# Side-chain changes in a nanobody against a putative quinol monooxygenase

The target was a putative quinol monooxygenase from *Ectobacillus*: MIIIHATLTIDATKEALFLQEITPLLEASRAEEGNISYTLTKNAQKENEFIMVEVWKDLRAVSAHNTSTHFTAFSENARDFVIAPIELKMYEASTLK

The starting nanobody, numbered sequentially along its chain, was: QVQLVESGGGLVQVGGSLRLSCVVSGSYFSFSEIGWYRQAPGKRREMVADIFSEEVINYAGSVKGRFTISRDNAKKTSYLQMNNVKPEDTGVYYCRLLNWAAYWGQGTQVTVSS

Folding the sequences together gives this model.
């Protein structure tokens, strides 16, 4: 399975709009067959920093997400909210049992 | 600052070959989706090919078997090899980098002549 951490540094004056606009993305992404989880988190120690924590079945599921209408629609407008380059970290992982 | 620079466009005869390049700077490349899109005059921009990894590649039906997309992560570069070109392949070719935000290059013109 694939784990993604996407760090978004958000314009503080646009946080409410960002949270409103990202809600459809969260719902649609969780509905994708290849999605295991899709969670927006806020850094408790940084007011304007968010991390999207994504867990996907495989790389094909990640590519399907990246090309989806809900992701591409948000991504075309993401520059309206972010004030720094988005940082991506990606891991291949398995559940410990 | 993120920049995408396409090159390799130009005039090519029907049935010929052309190789496009897209060099990316100012952004994370290795785990980004990178794609090639084209736009003919008066038409919408359409997907031609995209690549996430060597195992995850997609092509538009109209170019499958004729075009090959690749990437070199060390050089932050994507290539589009265009073989057996047709008049309908004429247009401006754009590369796109998608890593939670979408970034586009300026485009490179491809003109297929008889």
């Amino acid at each position: 399975m694939i784990i993604i951490h996407a760090t978004l540094t958000i314009d503080a004056t646009k946080e409410a709009l960002f949270l409103q606009e990202i809600t459809p993305l969260l719902e649609a992404s969780r509905a994708e067959e290849g999605n295991i989880s899709y969670t927006l988190t806020k850094n408790a120690q940084k007011e304007n920093e968010f991390i999207m924590v994504e867990v996907w079945k495989d790389l094909r599921a990640v590519s399907a997400h990246n090309t989806s209408t809900h992701f591409t629609a948000f991504s075309e407008n993401a520059r309206d909210f972010v004030i720094a380059p988005i940082e991506l970290k990606m891991y291949e992982a398995s559940t410990l049992k | 600052q993120v920049q995408l620079v396409e090159s390799g466009g130009g005039l090519v005869q029907v049935g010929g070959s052309l190789r496009l390049s897209c060099v990316v700077s100012g952004s994370y490349f290795s785990f980004s989706e990178i794609g090639w899109y084209r736009q003919a005059p008066g038409k919408r921009r359409e997907m031609v090919a995209d690549i996430f990894s060597e195992e995850v590649i997609n092509y538009a039906g109209s170019v499958k078997g004729r075009f090959t997309i690749s990437r070199d992560n060390a050089k932050k570069t994507s290539y589009l090899q265009m073989n057996n070109v047709k008049p309908e392949d004429t247009g401006v070719y754009y590369c796109r980098l998608l890593n939670w935000a979408a970034y586009w290059g300026q485009g490179t013109q491809v003109t297929v002549s008889s």

All structures and outcomes described here were computed, so they are plausible predictions that no experiment has checked.

## V56Y and A101N

In the binder, V56 of CDR2 lay against target L59 and R60, while A101 of CDR3 grazed target S75, A78, R79 and I86. The variant with both changes ranked worse than the starting design. It could not be placed reliably on the target, leaving no contacts to show which change was responsible.

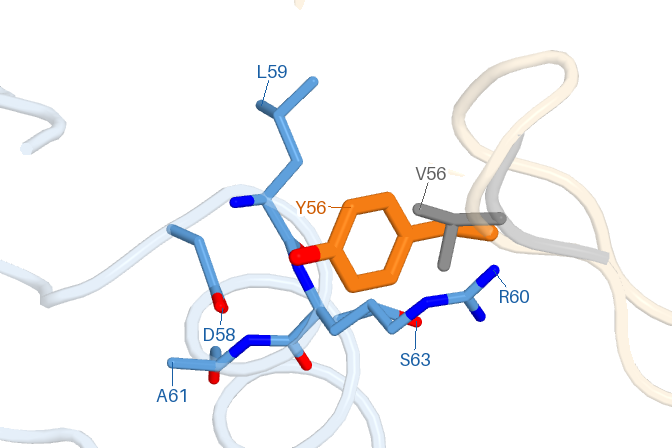
V56Y laid onto the earlier pose near target L59 and R60, with the old side chain gray, the new one orange and target residues blue. Here and below, any dashes link polar atoms that lie close in one sampled model; only those that persist from model to model count as bonds in the text.

## F52T and V56T

Binder F52 covered target L59, V62 and M90, next to the contact of binder V56 with target L59 and R60. Threonine at both positions scored below the starting design. No dependable pose emerged, though small polar side chains would plausibly cover this largely hydrophobic patch less well.

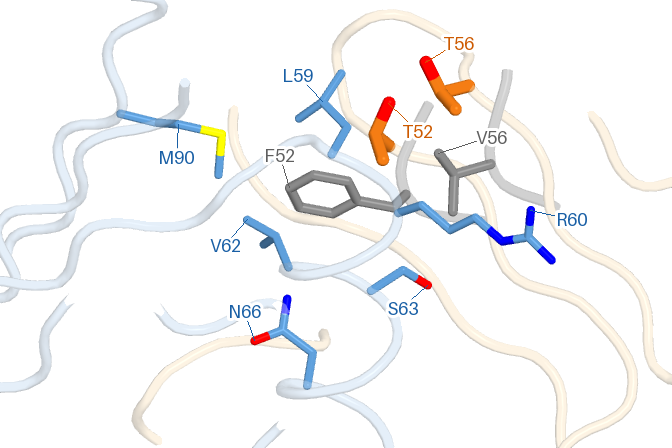
F52T and V56T beside target L59, R60, V62 and M90.

## L98S

L98, in CDR3, rested on target N66 and F71. With serine there, the variant ranked about level with the starting design, which was retained. S98 only brushed target N66, but binder Y28 and N99 gained contacts with target I86 and L88, respectively, perhaps offsetting the loss.

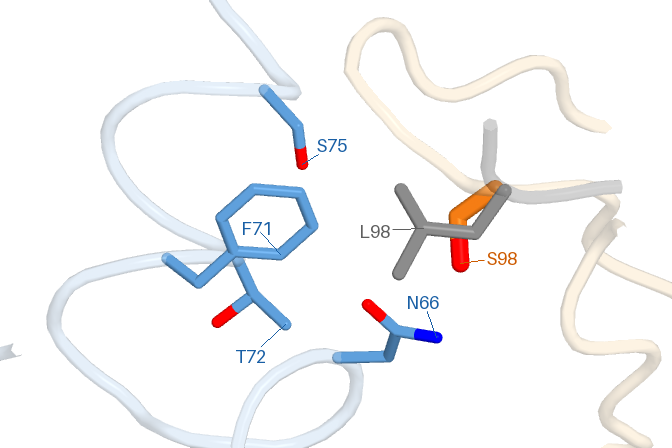
L98S near target N66 and F71.

## W100R

W100 of CDR3 sat among target A6, L8, I22, L25, Y38, M52, F71, F74 and I86, with a hydrogen bond to target E54 and a backbone one to S75. Arginine was predicted to diminish binding. The pose became uncertain, probably because a flexible, charged side chain suits this hydrophobic pocket poorly.

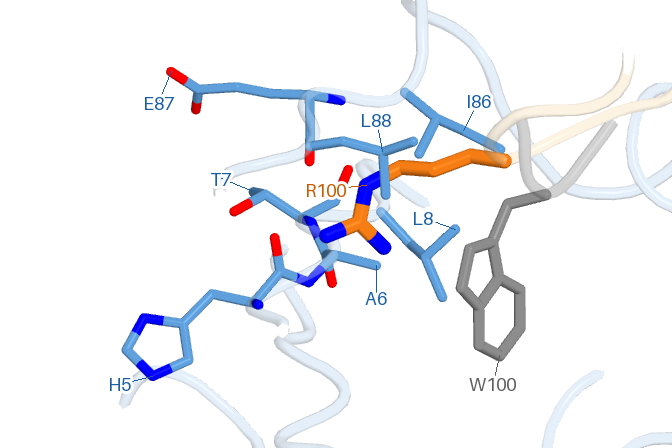
W100R laid onto the earlier pose, with target A6, L8 and I86.

## S27M, S30R and E33Q

In CDR1, S27 and S30 had no consistent target contact, and E33 skimmed target S63, N66 and T67. This variant scored far above the starting design and became the best design so far.

Q33 hydrogen-bonded to target S63 and N66, while M27 and R30 found no lasting partner. Binder N58 and R96 gained hydrogen bonds to target S63 and S75, respectively, although binder F31, L98 and W100 lost some packing. The neutral amide, able to donate and accept hydrogen bonds, may suit this polar patch, but no variant separated the three changes.

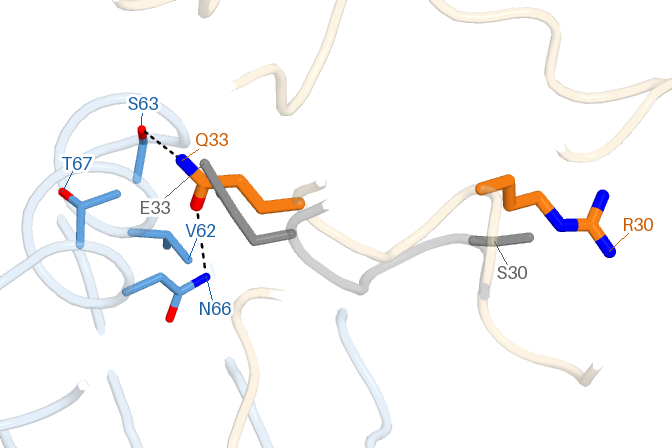
E33Q and S30R, with target S63, N66 and T67.

## V56I

Binder V56 still leaned on target L59 and R60. Isoleucine ranked better than the best design so far and was carried forward. It touched the same residues, and its extra carbon probably covered them more fully. Elsewhere, binder R96 bonded to the backbone of target T72 and binder W100 regained target L8, while hydrogen bonds from binder N58 and L98 dropped out.

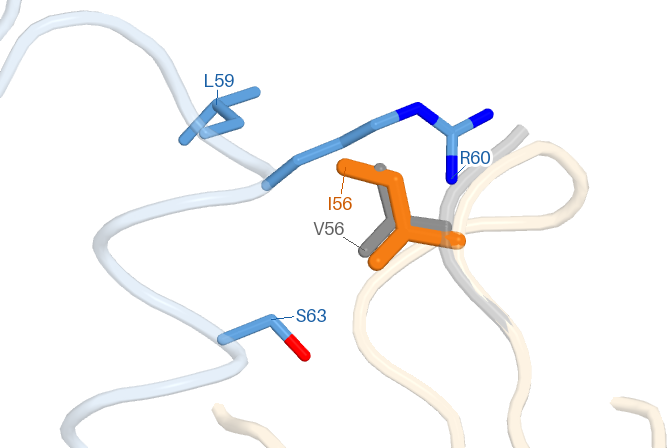
V56I beside target L59 and R60.

## Y28R and F52L

Binder Y28 by now lacked a regular target contact, whereas F52 lay across target L59, V62, S63 and M90. Together the changes were predicted to boost binding, and both entered the best design so far.

R28 stayed uninvolved, and L52 kept all those partners except M90. Binder V2 reached target P85, and binder F31 reached target L88 and K89, while some contacts with target R60 and R79 disappeared. A smaller hydrophobic residue may have let the binder settle differently, although neither change was tested alone.

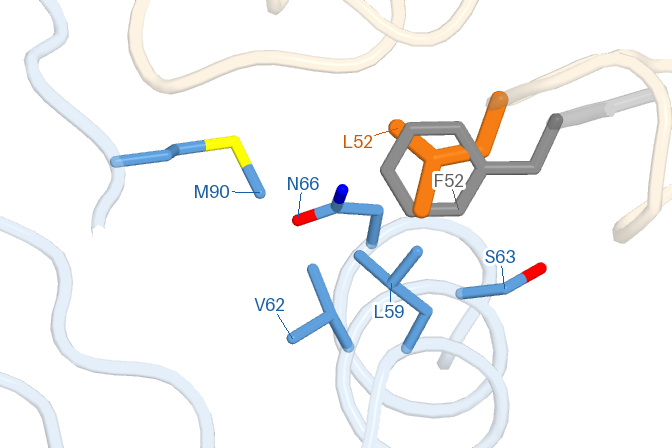
F52L with target L59, V62, S63 and M90.

## A101G

The methyl group of binder A101 met target I86. Removing it gave a variant that ranked worse than the best design so far. Glycine hardly reached I86, and binder V2 and F31 lost their new contacts. Reduced packing and a looser CDR3 were plausible causes.

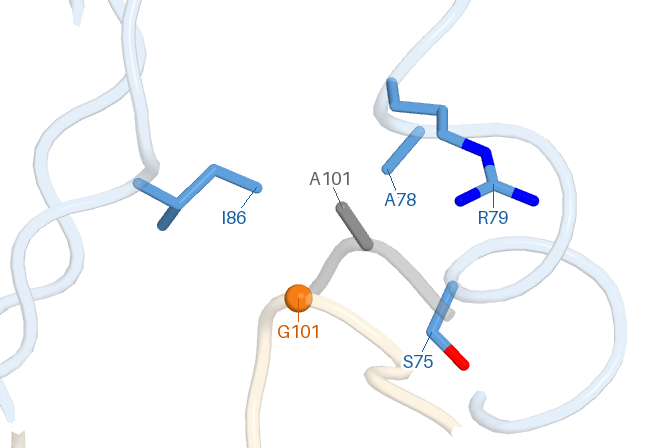
A101G near target A78, R79 and I86.

## R96Q

R96, in CDR3, formed a salt bridge with target E76 and hydrogen bonds to target S75 and the T72 backbone. Glutamine scored far below the best design so far. Q96 merely grazed target E76, apparently lacking the length and charge to hold this network, and added packing by binder Q33 and L98 did not compensate.

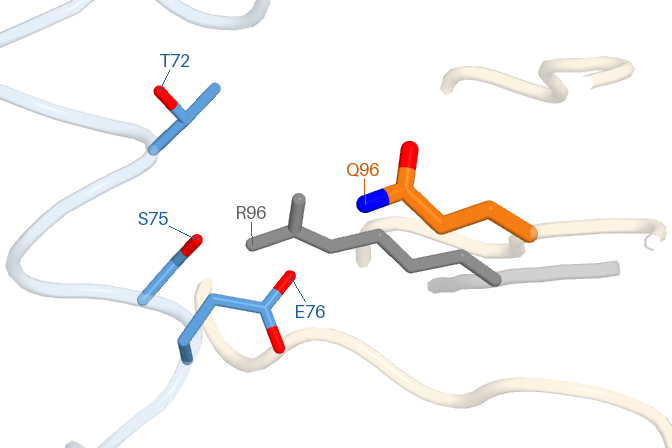
R96Q with target T72, S75 and E76.

## D50H, L52M and Y103R

Binder D50 lightly touched target S63 and T67, binder L52 covered target L59, V62 and S63, and binder Y103 lay against target R79. The combination ranked worse than the best design so far. H50 settled on target T67 and the methionine kept leucine's partners, but R103 brought a positive charge close to target R79. Repulsion may have contributed, though its effect was not isolated.

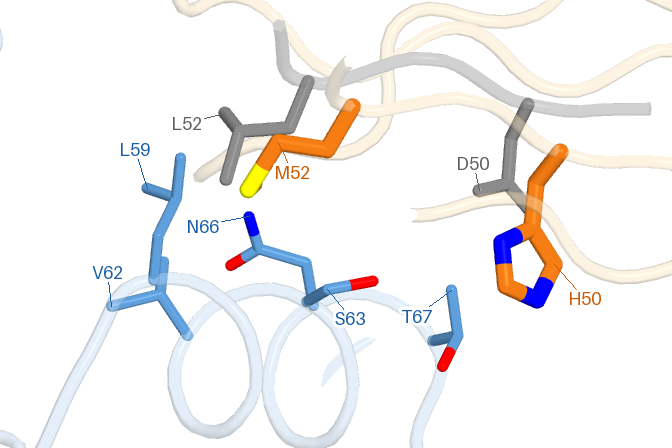
L52M and D50H near target L59, V62, S63 and T67.

## A102I

A102 of CDR3 nestled against target S75 and E76, sharing a backbone-to-backbone hydrogen bond with S75. Isoleucine was predicted to diminish binding sharply. I102 lost these contacts and touched target A78 instead, suggesting that a bulky side chain could not sit as close to the helix.

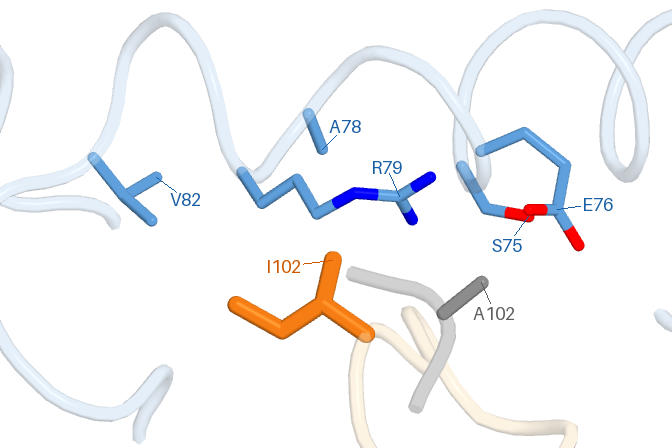
A102I beside target S75, E76 and A78.

## F31E and I56H

F31 of CDR1 spanned target L88, K89 and M90, and binder I56 contacted target L59 and R60. Changing both produced a variant that scored below the best design so far. H56 kept the same partners, while E31 retained target L88 and M90 but formed no salt bridge with K89. Either change may have made a hydrophobic contact too polar.

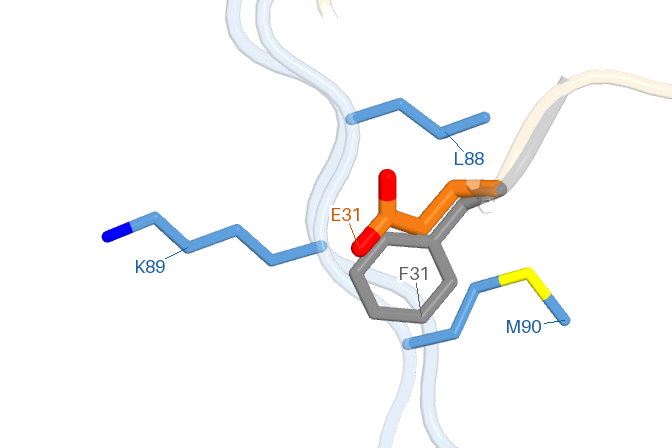
F31E with target L88, K89 and M90.

## G26E and S53N

G26 in CDR1 and S53 in CDR2 made only glancing contact with target P85 and L59, respectively. The variant ranked far worse than the best design so far. E26 had no stable partner, N53 remained marginal, and packing against target P85 and K89 was lost. These modest shifts did not explain so large a drop.

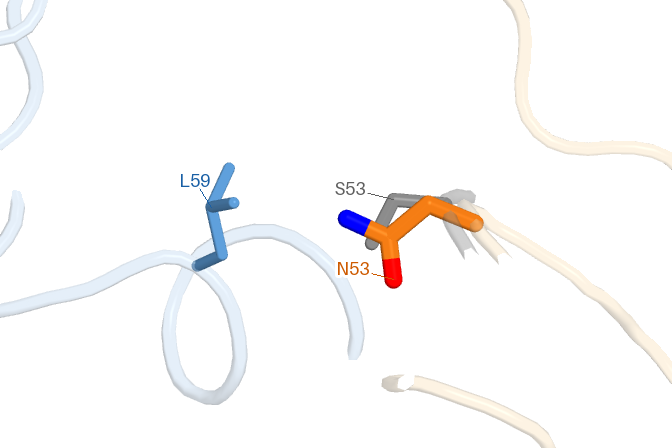
S53N near target L59.

## N58G

In the best design so far, N58 of CDR2 again hydrogen-bonded to target S63. Glycine was predicted to diminish binding. The bond vanished with the side chain, and binder F31 slipped from target L88 and K89. These losses probably outweighed new contacts of binder M47 and D50 with target T67.

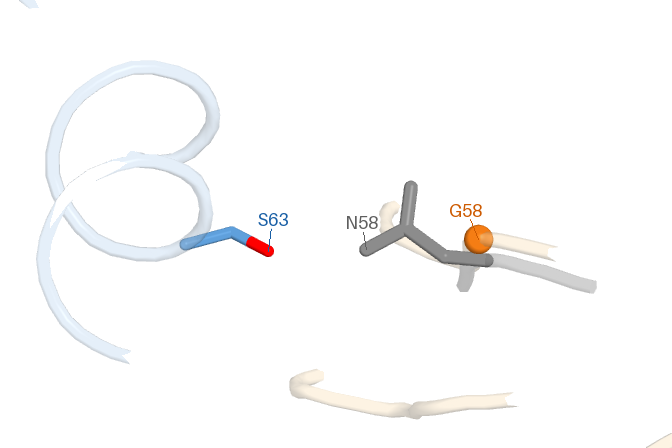
N58G beside target S63.

## R96T and Y103D

Binder R96 engaged target T72, S75 and E76, while binder Y103 rested on target R79. This pair of changes scored far below the best design so far. D103 formed a salt bridge with target R79, but T96 lost touch with the target, and the backbone bond from binder A102 to target S75 broke. As with R96Q, losing the arginine network was the likely main cost.

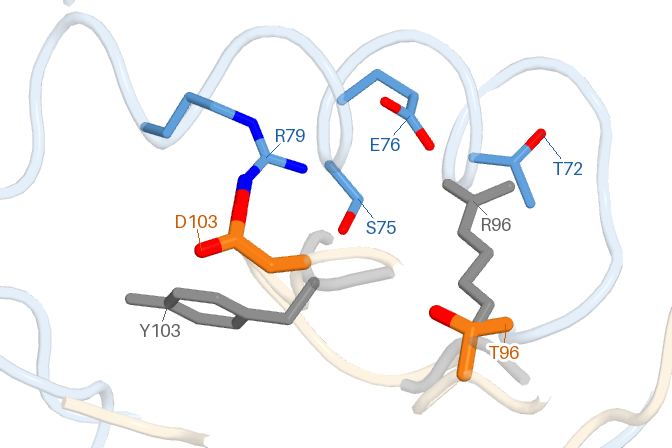
R96T and Y103D with target T72, S75, E76 and R79.

## A102V

Binder A102, backbone-bonded to target S75 and touching target E76, was next replaced by valine. The result ranked far worse than the best design so far. V102 preserved the local contacts, but binder R96 lost its hold on target T72 and S75. As with isoleucine, a branched side chain seemed to crowd this site, here at a neighbor's expense.

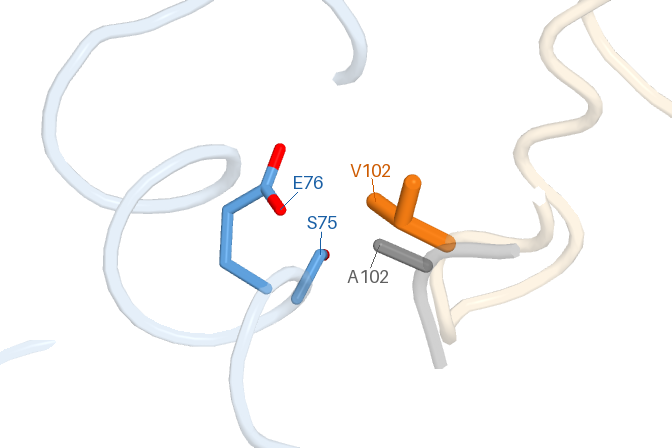
A102V beside target S75 and E76.

## F31G and Q33R

Binder F31 covered target L88, K89 and M90, and binder Q33 hydrogen-bonded to target S63 and N66. These changes were predicted to diminish binding greatly. No trustworthy pose was obtained, so the missing ring, the long charged side chain or both could have been responsible.

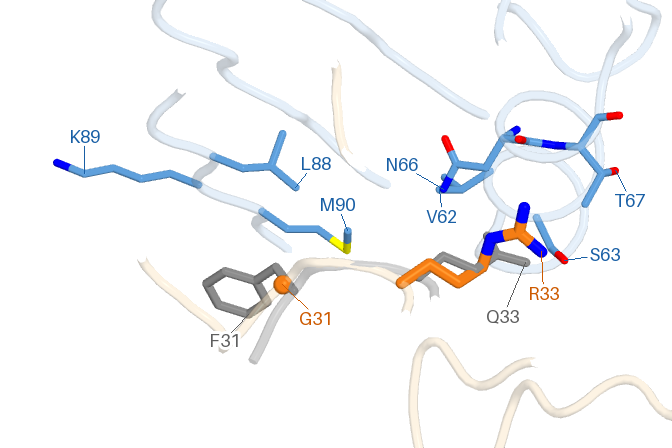
Q33R and F31G with target S63, N66, L88, K89 and M90.

## S27M, Y28R, S30R, E33Q, F52L and V56I together

The best design overall carried these six changes, ranked far better than the start and had a confidently predicted interface.

Its sequence was: QVQLVESGGGLVQVGGSLRLSCVVSGMRFRFSQIGWYRQAPGKRREMVADILSEEIINYAGSVKGRFTISRDNAKKTSYLQMNNVKPEDTGVYYCRLLNWAAYWGQGTQVTVSS

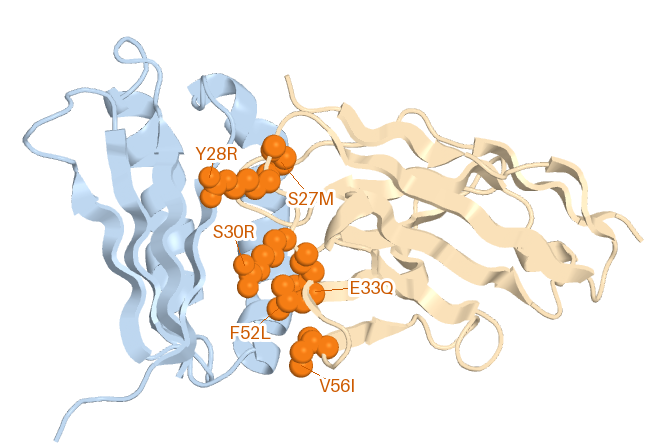
The whole final complex, with the target pale blue, the binder pale orange and side chains that differ from the start as orange spheres.

## What the predictions favored

The predictions favored a CDR3 with tryptophan at 100, filling the hydrophobic pocket and bonding to target E54, and a long, positive arginine at 96, reaching target T72, S75 and E76. Alanine suited both binder position 101, against target I86, and 102, close to the target helix. Binder Y103 and framework W104 added contacts with target R79 and E76, respectively.

Around this core, the preferred binder had aliphatic L52 and I56 over target L59, aromatic F31 across target L88 to M90, and the amides Q33 and N58 at the polar patch around target S63. Binder M27, R28 and R30 were carried along without evidence of individual benefit.

The clearest changes to avoid were replacing binder R96 and putting a branched residue at 102, followed by arginine at 100 and glycine at 58 or 101. Combined variants argued more tentatively against polar residues at binder positions 31, 52 and 56, a positive charge beside target R79, and the pairs G26E with S53N and F31G with Q33R.